# Editing a minibinder against YbeY

The target is YbeY from Hyphomicrobiales, an RNase involved in ribosomal RNA maturation. The site spans several strands, the neighboring helices and the loops between them.

Target sequence: MIEIDLSRLSTLWPSHTELSAFCNMLLTPISTSLIYYYPNWETIQSELSLVFTDNEHITKLNSNWRGVDKATNVLSFPAYDLKIGEAPSPILGDIIFAFETIKEQAITQHKPFEHHLSHLFIHGFLHLLGFDHETEEQSDKMEPLECEILAKLHIPNPYILPENA

Starting minibinder: MTTKEKREVRKAFILNFGSIEQAEKGEYTKVKNGIPKLDPNNPEDRKILELALQYLKENGLKSSDVKEIIKKRAKAF

Modelled complex:
Amino acid sequence: MIEIDLSRLSTLWPSHTELSAFCNMLLTPISTSLIYYYPNWETIQSELSLVFTDNEHITKLNSNWRGVDKATNVLSFPAYDLKIGEAPSPILGDIIFAFETIKEQAITQHKPFEHHLSHLFIHGFLHLLGFDHETEEQSDKMEPLECEILAKLHIPNPYILPENA
Amino acid sequence: MTTKEKREVRKAFILNFGSIEQAEKGEYTKVKNGIPKLDPNNPEDRKILELALQYLKENGLKSSDVKEIIKKRAKAF
Repeated sequence: MIEIDLSRLSTLWPSHTELSAFCNMLLTPISTSLIYYYPNWETIQSELSLVFTDNEHITKLNSNWRGVDKATNVLSFPAYDLKIGEAPSPILGDIIFAFETIKEQAITQHKPFEHHLSHLFIHGFLHLLGFDHETEEQSDKMEPLECEILAKLHIPNPYILPENA
Repeated sequence: MTTKEKREVRKAFILNFGSIEQAEKGEYTKVKNGIPKLDPNNPEDRKILELALQYLKENGLKSSDVKEIIKKRAKAF
């Protein structure tokens, strides 16, 4: 069971109740797909922190924590250096979302906002478990898992580039 | 500290690091403009600052140690 702690720090986002319902809905297909790497996933008791904010705020976080003085769509802060398949810690970590960057990317990539947000949530969640994409070997685990989860939500594979994109 | 309190303290380290750093130095009344911060005169914010200091003490850490851990682990898309 993953317990979500949700902070809505910008009024650009839907209500706390709507965001919480959306995020909790995503946990089901995530949990189903994670059984491959975590056979005992259903016995897990962990907490997840989500922060829904804006470009101004995430720019400060990105500059402070990563040395990059610009907005980004999502930042993930794992609580521990978990390895894939390792039993999750009681606190997974924090995922921070910036409304404007996500909206702009969804428009530019010609996808519904909810599809893009779902992908970014899944991506950030997998980072908290130790998945990464800095090497080809890492990407070969993370990207197929993301696509499998998204397929359960009827969301097209985000890693297939459109022609002339 | 309970799991919930630890989670709140973690969130504060990420979102309000400067406030915790100031509290660690005993400089509760000094405020840095332009950065989201915890107000030590607000009871709820004061509680978070005190829990953050308790977290550092219980784990034998300085705020700079937590800063380096967070910087190492931070991931973008």

All structures and binding effects here are computed, not measured. Each round edits the current lead, initially the starting design, and is judged against it.

## Helix 1 and the binder's tail

Round 1 introduces K6I/K75R. Binder Lys6, in helix 1, grazes target Ile91. Lys75, in the C-terminal tail, makes a backbone hydrogen bond with target Ser76, rests on His127 and forms salt bridges with Asp132 and Glu134.

The variant is predicted to perform better and becomes the current lead. Ile6 packs against target Ile91, while Arg75 keeps the lysine's contacts except Glu134. The hydrophobic pairing may help, but this round cannot separate the edits.

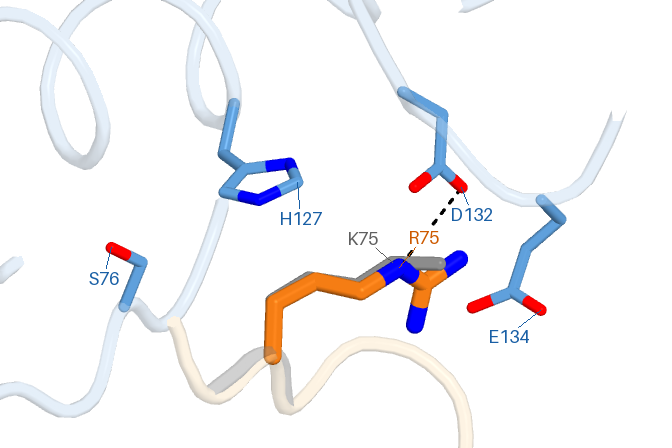
K75R beside target Ser76, His127, Asp132 and Glu134, with the old side chain gray, the new one orange and target residues blue. Each close-up shows one of several predicted models, with close polar atoms joined by dashes; some don't hold up in repeat predictions, and the text doesn't count them.

Round 2 tries Y28F, at a loop residue with no stable target contact. The variant is expected to keep the lead's affinity and is not adopted. Phenylalanine also stays clear of the target, so the hydroxyl seems dispensable.

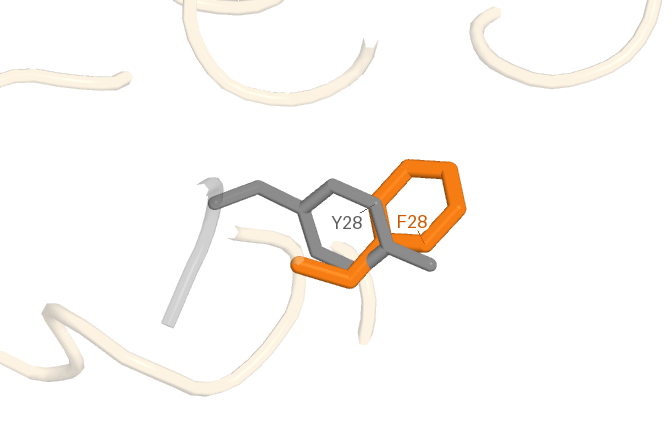
Y28F, with no target residue close enough to draw.

Round 3 combines K11M/A76I. Lys11, in helix 1, forms a salt bridge with target Asp5 and a hydrogen bond with Ser7; Ala76, in the tail, lies against target Arg66.

The modelled complex is weaker, so the lead stands. Met11 trades both polar bonds for packing on target Val51. Ile76 keeps the Arg66 contact and adds a backbone hydrogen bond to target His127. Either the lost polar bonds or the bulkier tail could be responsible.

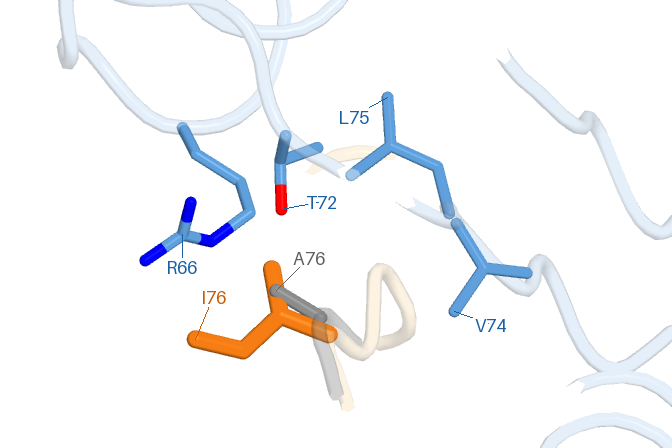
A76I near target Arg66, Thr72, Val74 and Leu75.

Round 4 tests F13M in helix 1, where phenylalanine only brushes target Trp65. Predicted performance is on par with the lead, which is retained. Methionine is just as peripheral, suggesting the ring contributes little.

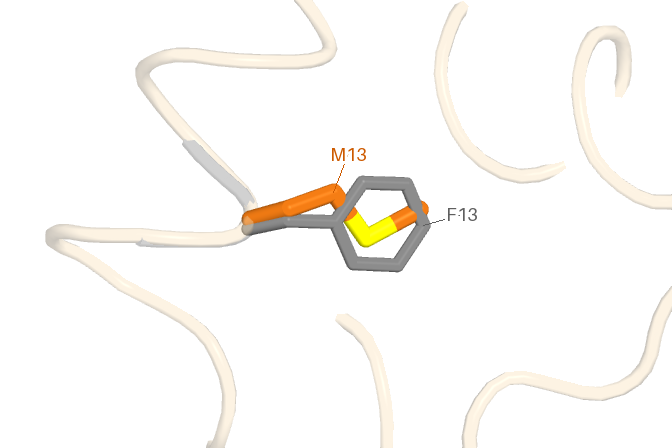
F13M, with no target residue in drawing range.

Round 5 makes R7H/F77W. Arg7, in helix 1, forms salt bridges with target Asp5 and Glu47. The binder's terminal Phe77 nestles against target Asn73, His119, Leu120 and His123.

This variant is predicted to lose affinity and is dropped. His7 hydrogen-bonds to Asp5 but makes neither salt bridge. Trp77 loses Asn73, and binder Arg75 leaves target His127. Mostly neutral histidine may suit the acidic patch poorly, or the larger ring may shift the tail.

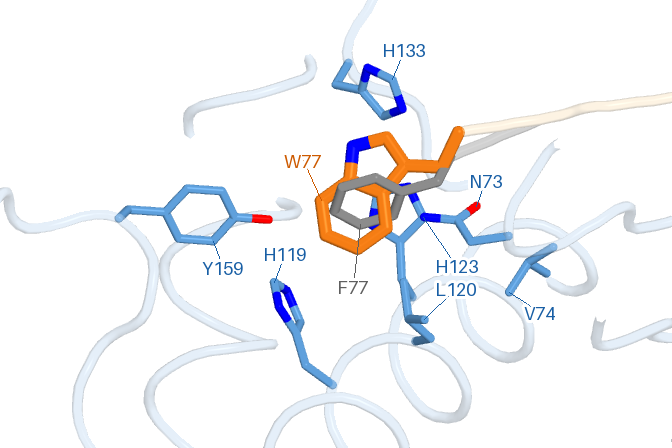
F77W among target Asn73, His119, Leu120, His123 and His133.

## The loops and helix 4

Round 6 applies G18S/V31I to two loop residues without lasting target contacts. The computed complex is no different in strength, and the lead stays. Neither replacement engages the target, which probably explains the tie.

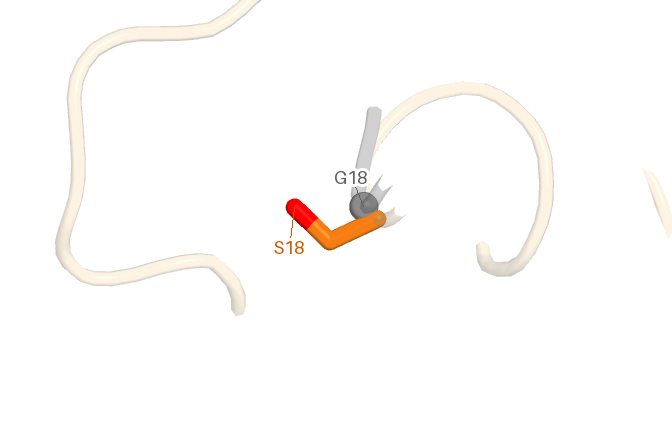
G18S, with no target residue near enough to show.

Round 7 pairs K71L/A76Q. Lys71, in helix 4, lies on target Trp65, and Ala76 on target Arg66.

The variant is predicted to perform worse and is set aside. Leu71 still packs on Trp65, Gln76 adds a hydrogen bond to Arg66, and binder Pro36 reaches target His57. These contacts do not explain the loss, though enlarging Ala76 is a feature shared with round 3.

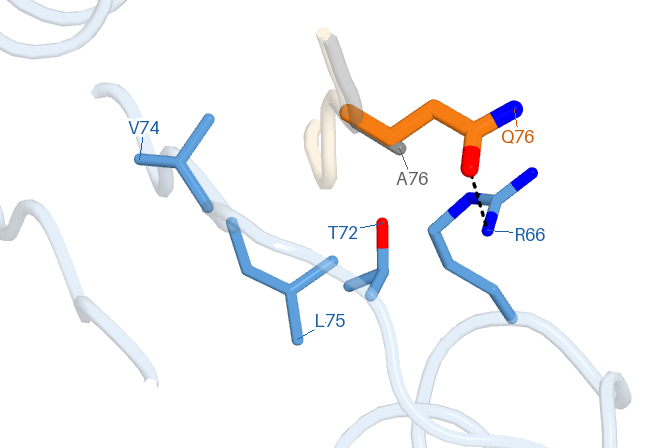
A76Q near target Arg66, Thr72, Val74 and Leu75.

## The target's strands and acidic patches

Round 8 makes I6K/K11T. Ile6 packs on target Ile91, and Lys11 bonds to target Asp5 and Ser7.

Affinity is expected to hold level, so the lead is unchanged. Lys6 again only skims Ile91, while Thr11 hydrogen-bonds to target Ser49 and Asp94. The Lys11 salt bridge therefore looks replaceable. Threonine's bonds might also offset the lost Ile6 packing, but neither edit is isolated.

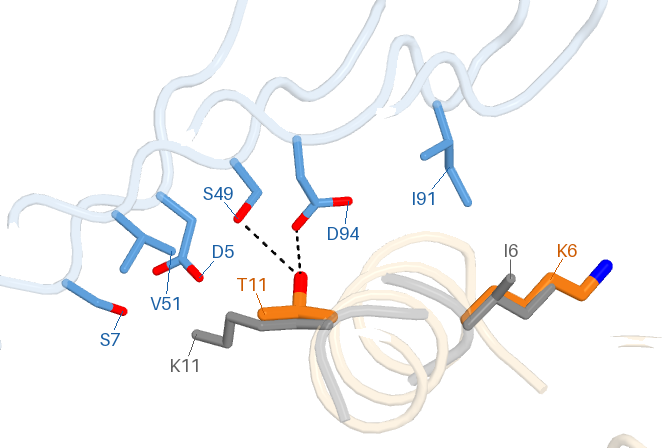
K11T/I6K facing target Asp5, Ser7, Ser49, Val51, Ile91 and Asp94.

Round 9 introduces R7N/K72Y. Arg7 bridges target Asp5 and Glu47, while Lys72, in helix 4, has only marginal contact with target Asp81 in the lead.

The predicted complex is weaker, and the edits are discarded. Asn7 makes only glancing contacts, Tyr72 remains marginal, and binder Arg73 stops packing on Asp81. As in round 5, losing Arg7's salt bridges is a plausible cause, although another edit accompanies it both times.

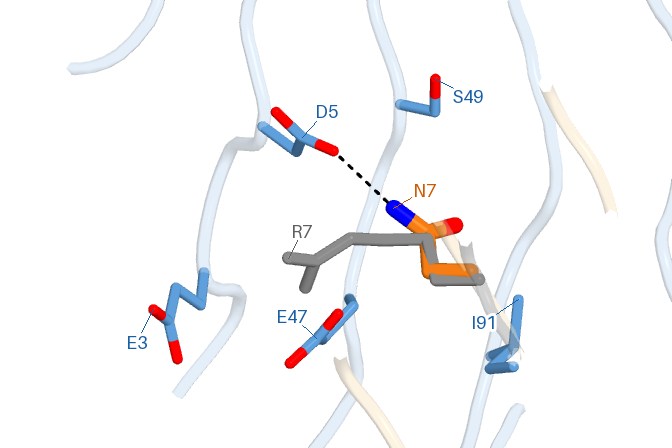
R7N near target Asp5, Glu47, Ser49 and Ile91.

Round 10 tests R75K, where arginine engages target Ser76, His127 and Asp132. The variant performs on par in the prediction, and Arg75 stays. Lysine reproduces all three contacts, so either positive side chain seems adequate. This points toward Ile6 as the source of round 1's gain, though round 8 leaves doubt.

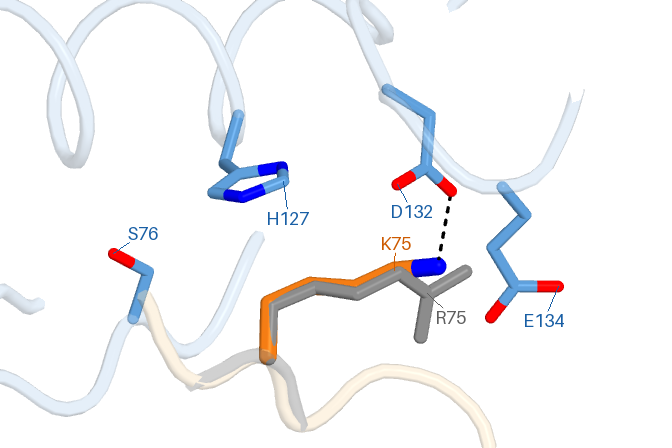
R75K beside target Ser76, His127, Asp132 and Glu134.

Round 11 tries R10Q in helix 1. Arg10 hydrogen-bonds to the backbone of target Phe77, packs on Ala79 and forms a salt bridge with Asp94.

The variant is predicted to retain the lead's affinity and is not taken forward. Gln10 loses both bonds and merely grazes target Ala79 and Ile91, while binder Thr3 gains contact with target Pro90. The contacts do not readily explain this tolerance.

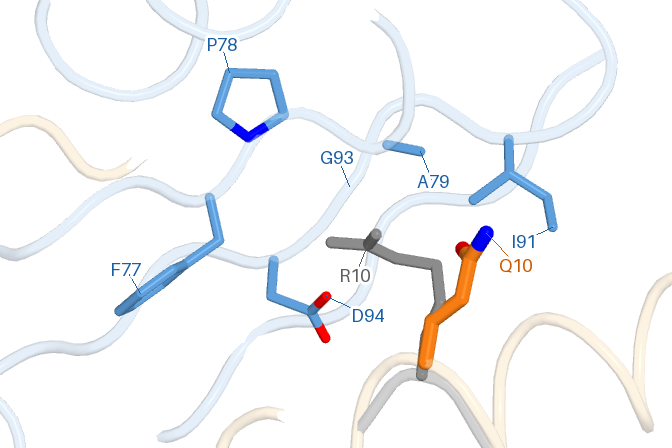
R10Q near target Phe77, Ala79, Ile91 and Asp94.

Round 12 makes E8R in helix 1, where glutamate sits near the similarly charged target Asp5. The modelled complex is about as tight, so the lead remains. Arg8 finds no steady partner, and nearby contacts shift a little. The original repulsion is probably minor.

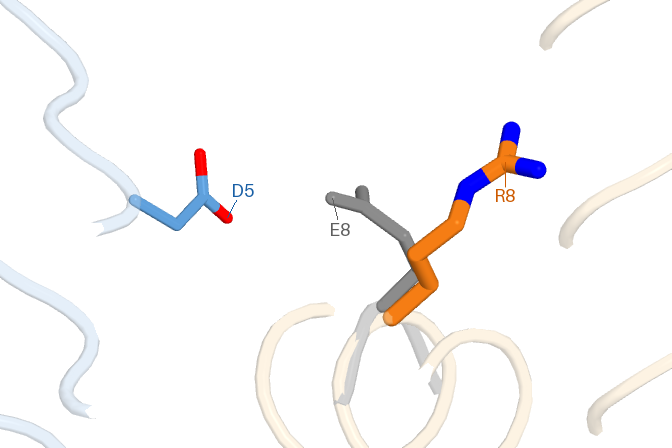
E8R beside target Asp5.

Round 13 tests K4S, at a helix 1 residue that just reaches target Glu47. Computed performance matches the lead, which is kept. Serine's contact is equally faint, suggesting this charge matters little.

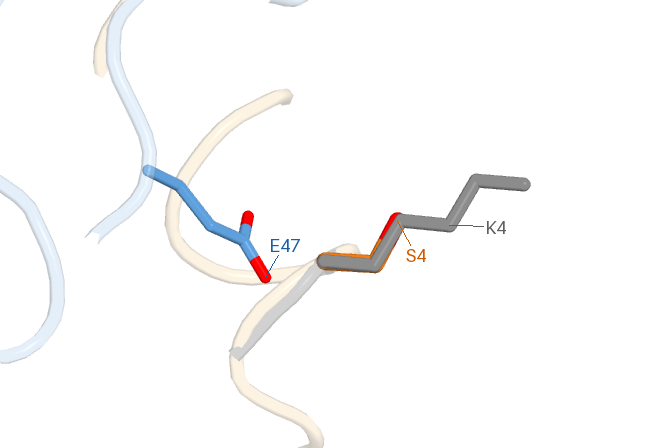
K4S near target Glu47.

## Helix 4 and the middle of the binder

Round 14 combines R73L/A76V. Arg73, in helix 4, packs on target Pro78, Tyr80 and Asp81, hydrogen-bonds to the Ala79 backbone and forms a salt bridge with Asp81. Ala76 touches target Arg66.

The variant is predicted to lose a great deal of affinity and is rejected. Neither new residue holds any stable target contact. Leucine cannot supply arginine's polar bonds, a likely cause, but enlarging Ala76 may contribute too.

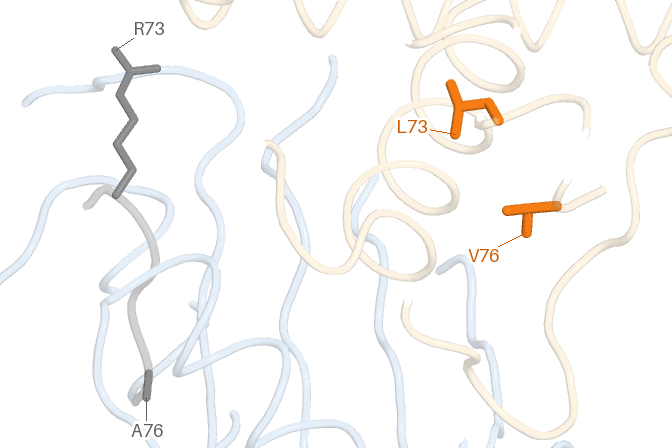
R73L/A76V, with the old binder laid onto the new pose and no target residue close enough to draw.

Round 15 introduces P36R, at a loop proline with no consistent target contact.

The predicted complex is tighter, and this variant becomes the current lead. Arg36 makes no steady contact either, but neighboring Ile35 now packs on target His57 and Leu61. The benefit seems indirect: removing proline's backbone constraint may let the loop settle against that helix.

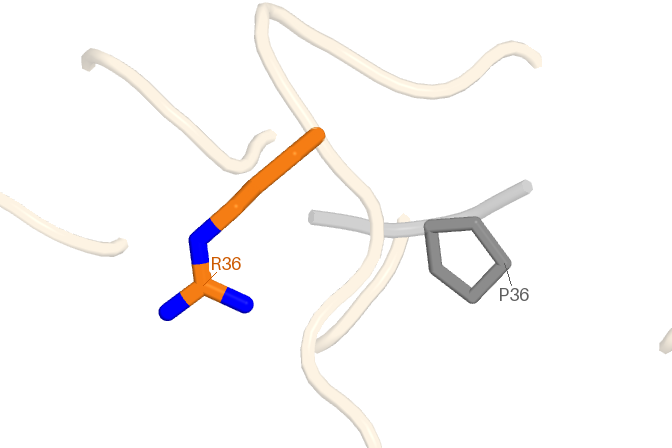
P36R, with the old binder laid onto the new pose and no target residue in drawing range.

## The whole interface

The best design overall carries K6I/P36R/K75R and is predicted to bind better than the start.

Final sequence: MTTKEIREVRKAFILNFGSIEQAEKGEYTKVKNGIRKLDPNNPEDRKILELALQYLKENGLKSSDVKEIIKKRARAF

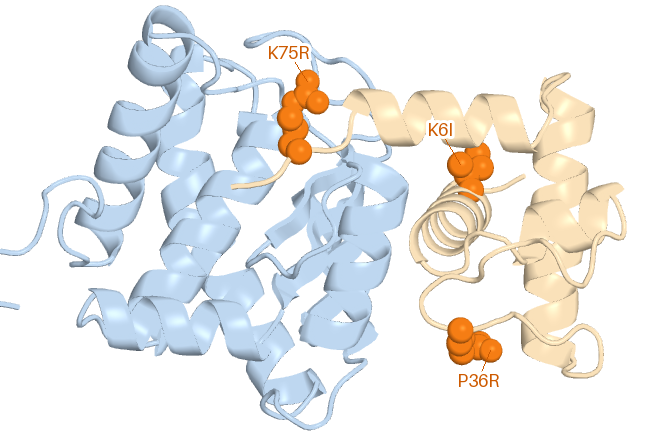
The final complex, with the target pale blue, the binder pale orange and the changed side chains as orange spheres.

The predictions favor arginine at binder positions 7 and 73, facing target Asp5/Glu47 and Asp81 respectively. They also favor a small residue at 76 and phenylalanine at 77, against target His119, Leu120 and His123. The evidence for these four positions comes from paired edits, so each preference is an inference. Binder position 75 accepts lysine or arginine opposite target Asp132.

Hydrophobic packing completes the modelled interface: binder Ile6 on target Ile91, Ile35 on His57 and Leu61, and Phe17 and Ile70 on Trp65. Arginine is favored over proline at binder position 36, while 4, 8, 10, 13, 18, 28 and 31 tolerate the edits tried. The predictions argue against removing the charge at 7 or 73, enlarging 76, or assuming that an extra hydrogen bond means tighter binding.